Changing an antibody's contacts with a TusA family sulfurtransferase

The target is a TusA family sulfurtransferase from an uncultured Cohaesibacter species: MTELDLSDLKCPMPTLLTQKALERLMPGDRLHVTTTDPMARIDLPHFCSQKQHTLVEMHQLDDTRMIFIIQKGEADPSREA

The starting binder is an antibody Fv, numbered sequentially along each chain: VH: QVQLVQSGAEVKKPGSSVKVSCKASGGNFDIYKLSWVRQAPGQGLEWMGWIIAIFDMANYAQKFQGRVIITADESSNTAYMELNSLKSEDTAVYYCAKDPRYGVLRTPSDKDDDSDIWGQGTMVTVSS VL: DIVLTQTPLSLPVSLGDQASISCRSSQSPLKSRGSYHDHWYLQKPGQSPKLLIYKVSNRASGVPDRFSGSGSGTDFTLKISRVEAEDLGVYFCSQDRKFSGTTFGAGTKLELK

Modelled complex:
């Protein structure tokens, strides 16, 4: 599983960099994301919903760190040429 | 395994600029934190900055802020370090290096490989 | 700015000796707790540096178990249990601060007496 450590970054960087990392993955691949920004527990689930990725897991590791496991969804069919 | 191959040695005059290239082969470098480090003759290692190409992010040591520009061209799998307003004190070997471990992004193929990767170094000589 | 103070700067040894190299981070407050990683590199004559120990105590792939690291984020130590000829060169400690930057110690030359 590809790992992405975004500790110490704040909104909007965790979502932007998660998006960039997922662009390098294939549908069905999973991404393990570490964050410390309190906003990430709102922003990353919202991002997954909007981009049709699956939020497989979300849990608090300690007082500051939160872990997200995101599975890349299929490409948007409306963008097919 | 990824290898980093740098451009050749350069001789420069004070006040000019140098642009050193670092080409990755055997894989893409764009997911790595790629650092530039220099070493003056007989001296220690000095960090200059890094780039993470897929994030379009770079950061520079305060000493070099305003004089160094680190860029990447993903299509050629090549990073560049440009140092401006050269002085004799800038005479050094310049290295590009893959971030040593558990940096920002790690793929499954990277999880059991703790080795770093350094370019061979580029000697830049600044003399009048 | 963070300074790494590396001691000793020169370490003459005989083959088979134990060797110990220390690195101390400056007393300035760290910007972000838990984000800093302490490493050790070896640079052999005429070569690029190579990682030996990452995150204080983890040996990089292919590094013999005669190399060990220990310490906290402000003080960390590299030990070689029995020095061999291929261990000669200059050792650098470093502190990697992820999205911020990296600092290197001044280096320790491990050389024959």
């Amino acid at each position: 599983m590809t790992e992405l450590d975004l500790s110490d970054l704040k909104c909007p960087m965790p979502t932007l960099l998660t998006q960039k990392a997922l662009e390098r993955l294939m549908p069905g691949d999973r991404l393990h994301v570490t964050t410390t920004d309190p906003m990430a527990r709102i922003d990353l689930p919202h991002f997954c919903s909007q981009k049709q990725h699956t939020l497989v897991e979300m849990h608090q590791l300690d007082d500051t760190r939160m872990i997200f496991i995101i599975q890349k969804g299929e490409a948007d069919p409306s963008r097919e040429a | 395994q990824v290898q980093l191959v740098q451009s050749g040695a350069e001789v420069k005059k004070p006040g000019s600029s140098v642009k050193v290239s670092c080409k990755a082969s055997g894989g893409n470098f764009d997911i790595y934190k790629l650092s530039w480090v220099r070493q003056a003759p007989g001296q220690g290692l000095e960090w200059m900055g890094w780039i993470i190409a897929i994030f379009d992010m770079a950061n520079y040591a305060q000493k070099f802020q305003g004089r160094v520009i680190i860029t990447a061209d993903e299509s050629s799998n090549t990073a560049y370090m440009e140092l401006n307003s050269l002085k004799s004190e800038d005479t050094a070997v310049y290295y590009c290096a893959k971030d040593p471990r558990y940096g920002v992004l790690r793929t499954p193929s990277d999880k059991d490989d703790d080795s770093d990767i350094w370019g061979q170094g580029t000697m830049v000589t600044v003399s009048s | 700015d963070i300074v790494l103070t590396q001691t000793p700067l020169s370490l003459p040894v005989s083959l088979g000796d134990q060797a110990s190299i220390s690195c101390r981070s400056s007393q300035s407050p760290l910007k972000s707790r838990g984000s800093y990683h302490d490493h050790w590199y070896l640079q052999k004559p005429g070569q690029s540096p190579k990682l030996l120990i990452y995150k204080v105590s983890n040996r990089a792939s292919g590094v013999p178990d005669r190399f060990s690291g220990s310490g906290s984020g402000t003080d960390f130590t590299l030990k070689i249990s029995r020095v061999e000829a291929e261990d000669l060169g200059v050792y650098f400690c470093s502190q990697d601060r992820k999205f911020s930057g990296t600092t290197f110690g001044a280096g320790t030359k491990l050389e024959l007496k």

The site spans the target's first strand (M1 to D5), the following loop (L6, D8, L9) and a helix face (L17, K20, A21, R24). The antibody's heavy-chain loops meet the strand and helix, while its light-chain loops reach D5 through L9. Structures and binding effects here all come from computation, with nothing measured. Each variant builds on the working design, the best so far.

The first variant is heavy-chain F55I+V104Q with light-chain S35D. F55 rests against target L4, L17 and K20, V104 pairs backbones with target D5, and S35 hydrogen-bonds to target D8. The predicted effect is strongly unfavorable. No reliable pose emerges, but lost aromatic packing or repulsion from D8 could be responsible.

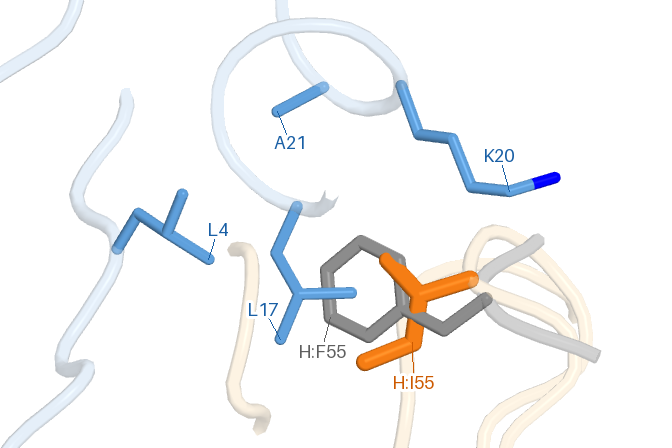
Heavy-chain F55I, old side chain gray and new orange, with target L4, L17, K20 and A21 in blue. Only one of the repeated predictions is pictured each time, with dashes for its possible hydrogen bonds; a bond that most other predictions lack is treated as absent in the text.

Heavy-chain F55V+T107S+P108I changes the same phenylalanine, plus residues that graze target T2 and lean on target M1. With these changes, the complex is expected to be far less stable. Its geometry is uncertain, though valine may be too small to replace the ring.

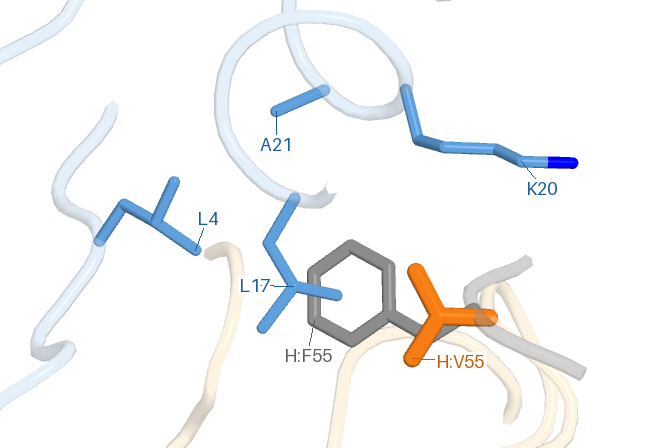
Heavy-chain F55V with target L4, L17, K20 and A21.

Next is heavy-chain L105M+R106F with light-chain F99N. L105 nestles against target T2, L4 and A21, R106 pairs backbones with target E3, and F99 covers target L6 and L9. Relative to the working design, modelled binding deteriorates. Both heavy-chain replacements keep their contacts, but N99 only brushes target D8, suggesting that uncovering the leucines is costly.

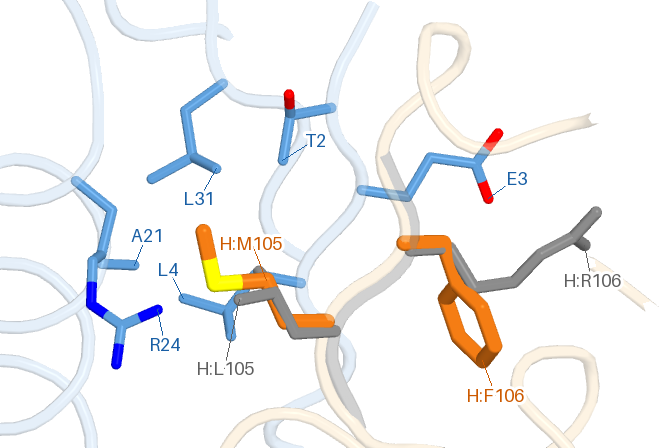
Heavy-chain L105M+R106F with target T2, E3, L4 and A21.

Heavy-chain G103H+K111R comes with light-chain F99G. G103 has no lasting contact, K111 grazes target E3, and F99 covers the loop leucines. The computed effect is strongly unfavorable. H103 hardly reaches target D5, and neither R111 nor G99 holds a contact. The missing ring is again a likely cause.

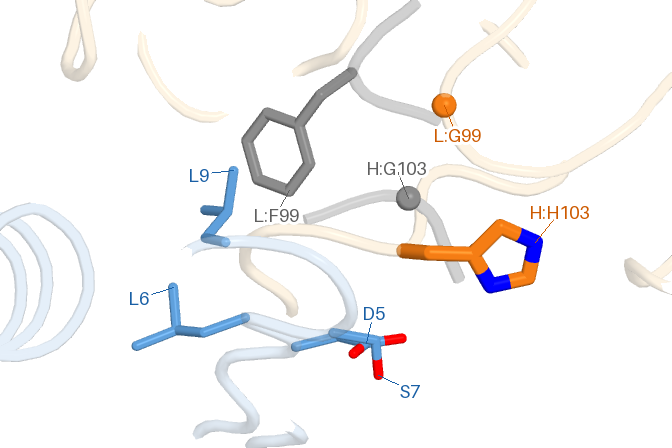
Light-chain F99G and heavy-chain G103H with target D5, L6, S7 and L9.

Heavy-chain N28P+K111R alters residues that skim target R24 and E3. The complex is predicted to be about as stable as before, and the working design stays. Both faint contacts disappear, so they probably contribute little.

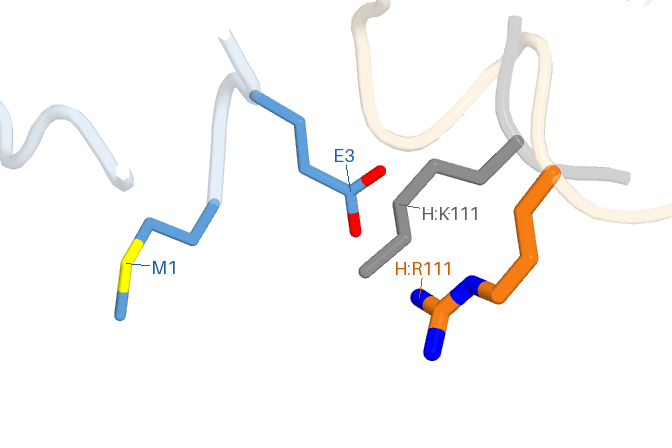
Heavy-chain K111R with target M1 and E3.

Heavy-chain F55Q+R106V with light-chain F99I replaces both rings facing the target's leucines, along with the backbone partner of target E3. Predicted binding deteriorates sharply. There is no dependable structure to inspect, but losing both rings plausibly removes too much hydrophobic contact.

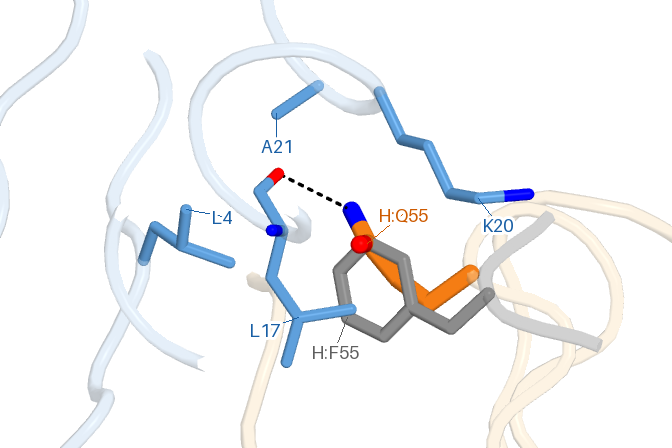
Heavy-chain F55Q with target L4, L17, K20 and A21.

Heavy-chain F55W with light-chain K98N enlarges the ring beside the target helix and replaces a lysine salt-bridged to target D5. The modelled effect is unfavorable. W55 keeps the same neighbors, while N98 hydrogen-bonds to D5. Neutral bonds may not make up for the charge pair, or tryptophan may fit less well.

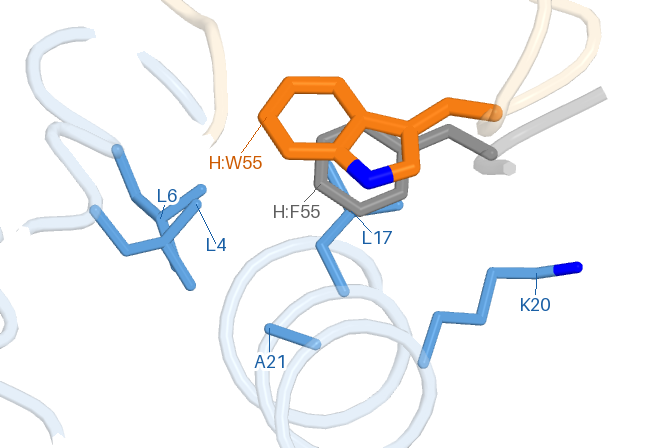
Heavy-chain F55W with target L4, L6, L17, K20 and A21.

In heavy-chain I31L+I54F+V104L, the outgoing I31 grazes target R24, I54 leans on it, and V104 pairs backbones with target D5. The complex is expected to be more stable, and this becomes the working design. L31 now presses against R24, F54 spreads across target K20, A21 and R24, and L104 keeps the backbone bond, although light-chain F99 loses target L6. Broader coverage of the helix probably helps, but no single change can be credited.

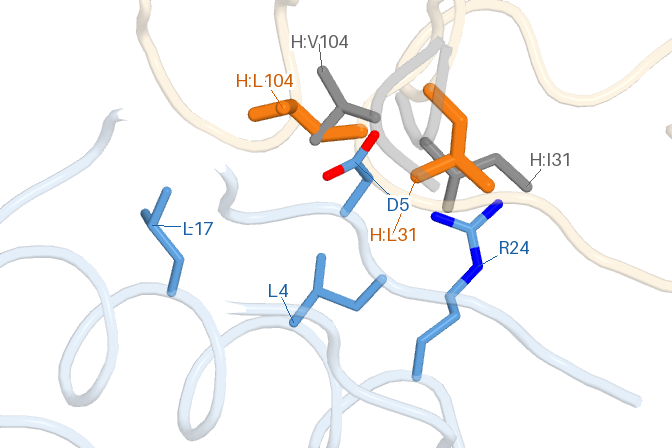
Heavy-chain I31L+V104L with target L4, D5, L17 and R24.

Heavy-chain L104F with light-chain K98N changes two partners of target D5, one bonded through the backbone and one through charge. Against the new working design, computed binding deteriorates. The backbone bond survives, but N98 scarcely meets D5. That loss may outweigh a new salt bridge from light-chain R97 to target D8 and restored contact with target L6.

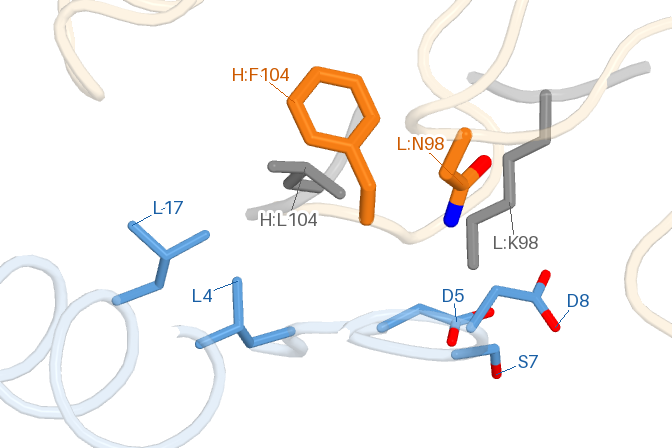
Heavy-chain L104F and light-chain K98N with target L4, D5, S7, D8 and L17.

Heavy-chain F54M+R106V replaces the ring spanning target K20, A21 and R24 and the backbone partner of target E3. The predicted effect is unfavorable. V106 keeps its bond, but M54 misses K20 and heavy-chain L105 loses A21. Thinner packing there may be the reason, despite gains elsewhere on target L17 and R24.

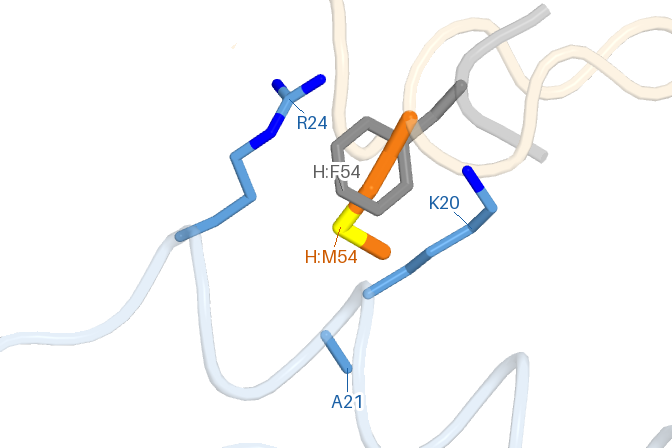
Heavy-chain F54M with target K20, A21 and R24.

Heavy-chain F55Q+L105I comes with light-chain F99L. F55 and L105 both touch target L4 and the helix, while F99 touches target L9. The modelled complex is less stable. I105 and L99 keep their partners, but the binder shifts and Q55 moves to target M13. Polar glutamine probably suits the leucine patch poorly.

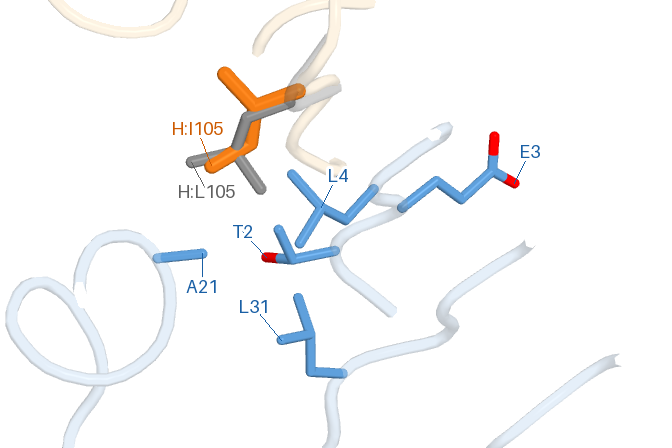
Heavy-chain L105I with target T2, E3, L4 and A21.

Heavy-chain D30R+L31E changes a salt-bridge partner and a packing partner of target R24. Predicted binding deteriorates greatly. R30 puts a positive charge near R24, E31 finds no stable contact, and some packing against target K20 and A21 goes too. Turning attraction into repulsion likely contributes.

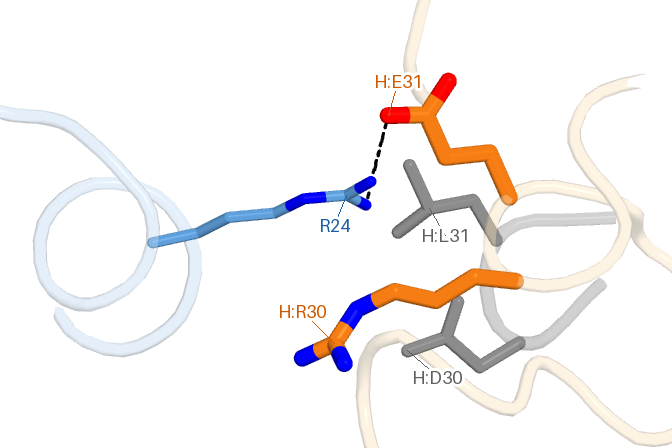
Heavy-chain D30R+L31E with target R24.

Next is heavy-chain F54L+L105N with light-chain F99T. F54 lies along the target helix, L105 touches target T2, L4 and A21, and F99 meets target L9. The computed effect is strongly unfavorable. The binder cannot be placed with confidence, perhaps because smaller or more polar side chains weaken all three patches.

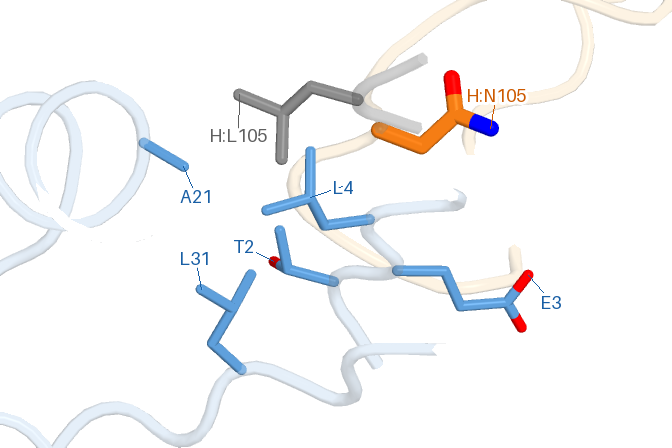
Heavy-chain L105N, overlaid on the earlier design's pose, with target T2, E3, L4 and A21.

Heavy-chain L105R with light-chain F99W revisits the leucine between the target's strand and helix and the ring on target L9. The complex is predicted to be more stable, and this becomes the working design. W99 reaches target L4, L6, L9 and L17 and hydrogen-bonds to the backbone of target D5, while R105 forms a salt bridge and a backbone bond with target E3. The binder shifts: heavy-chain G103 takes over from L104 in pairing with D5, and heavy-chain L31 leaves target R24. The larger ring, the new charge pair or both could explain the gain.

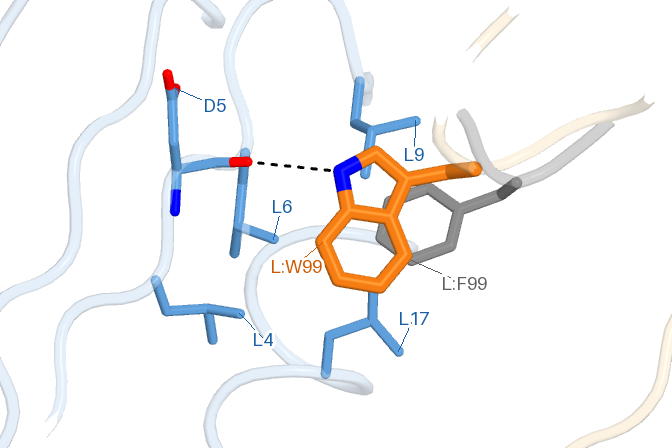
Light-chain F99W, with the old binder overlaid on the new pose, beside target L4, D5, L6, L9 and L17.

Heavy-chain G103Y+L104R comes with light-chain W99H. G103 pairs with target D5, L104 leans on target L4, and W99 spans the leucine patch. Modelled binding deteriorates sharply. Y103 lies against target L4 to L6, R104 takes over target E3 from heavy-chain R105, and H99 reaches only target L9 and L17. Rearranged strand pairing and the smaller ring are both plausible causes.

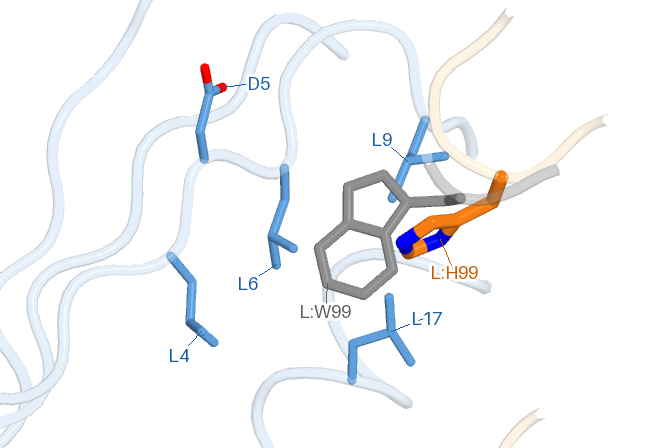
Light-chain W99H with target L4, D5, L6, L9 and L17.

Heavy-chain F54I+F55D replaces neighboring rings that together cover target L4, K20, A21 and R24. The predicted effect is strongly unfavorable. No trustworthy pose results, but losing both rings and putting a charge on a hydrophobic surface is probably expensive.

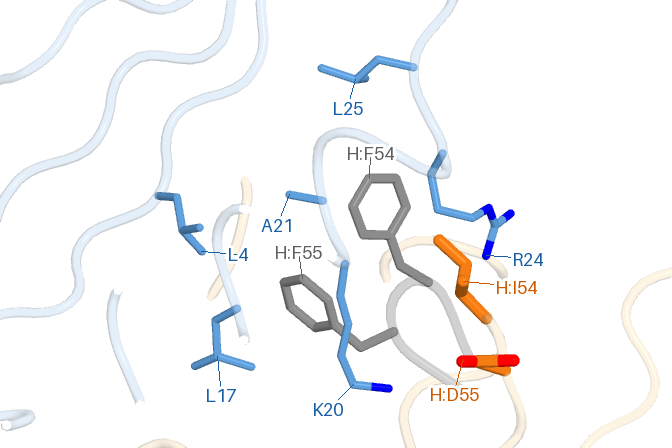
Heavy-chain F54I+F55D, overlaid on the earlier design's pose, with target L4, L17, K20, A21 and R24.

The best design overall carries heavy-chain I31L+I54F+V104L+L105R and light-chain F99W. Its interface is modelled with confidence, and it is predicted to bind far better than the start: VH: QVQLVQSGAEVKKPGSSVKVSCKASGGNFDLYKLSWVRQAPGQGLEWMGWIIAFFDMANYAQKFQGRVIITADESSNTAYMELNSLKSEDTAVYYCAKDPRYGLRRTPSDKDDDSDIWGQGTMVTVSS VL: DIVLTQTPLSLPVSLGDQASISCRSSQSPLKSRGSYHDHWYLQKPGQSPKLLIYKVSNRASGVPDRFSGSGSGTDFTLKISRVEAEDLGVYFCSQDRKWSGTTFGAGTKLELK

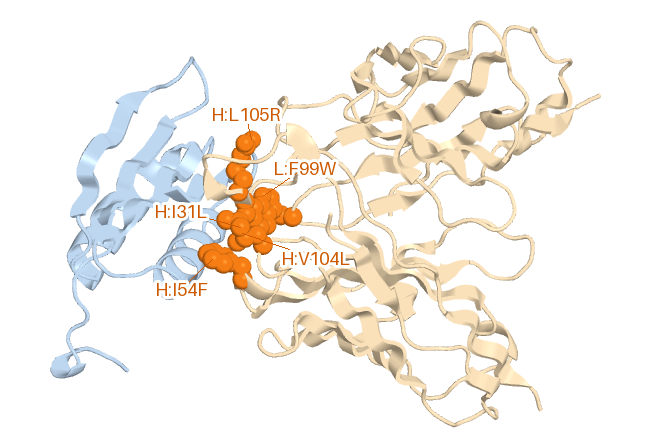
The final complex, target pale blue and binder pale orange, with side chains that differ from the start as orange spheres.

Against this target, the predictions favor aromatic rings over the leucines and the helix face: tryptophan at light-chain 99 and phenylalanine at heavy-chain 54 and 55. Around them they favor complementary charges, with heavy-chain D30 and E74 facing target R24, heavy-chain R105 facing target E3, and light-chain K98 facing target D5. Heavy-chain G103, R105 and T107 pair backbones with the target's first strand, and light-chain S35 hydrogen-bonds to target D8.

Because every change comes in a group, preferences at single positions remain inferences. With that caution, the predictions argue against swapping those rings for smaller or polar side chains, placing a positive charge beside target R24, or giving up the salt bridge to target D5.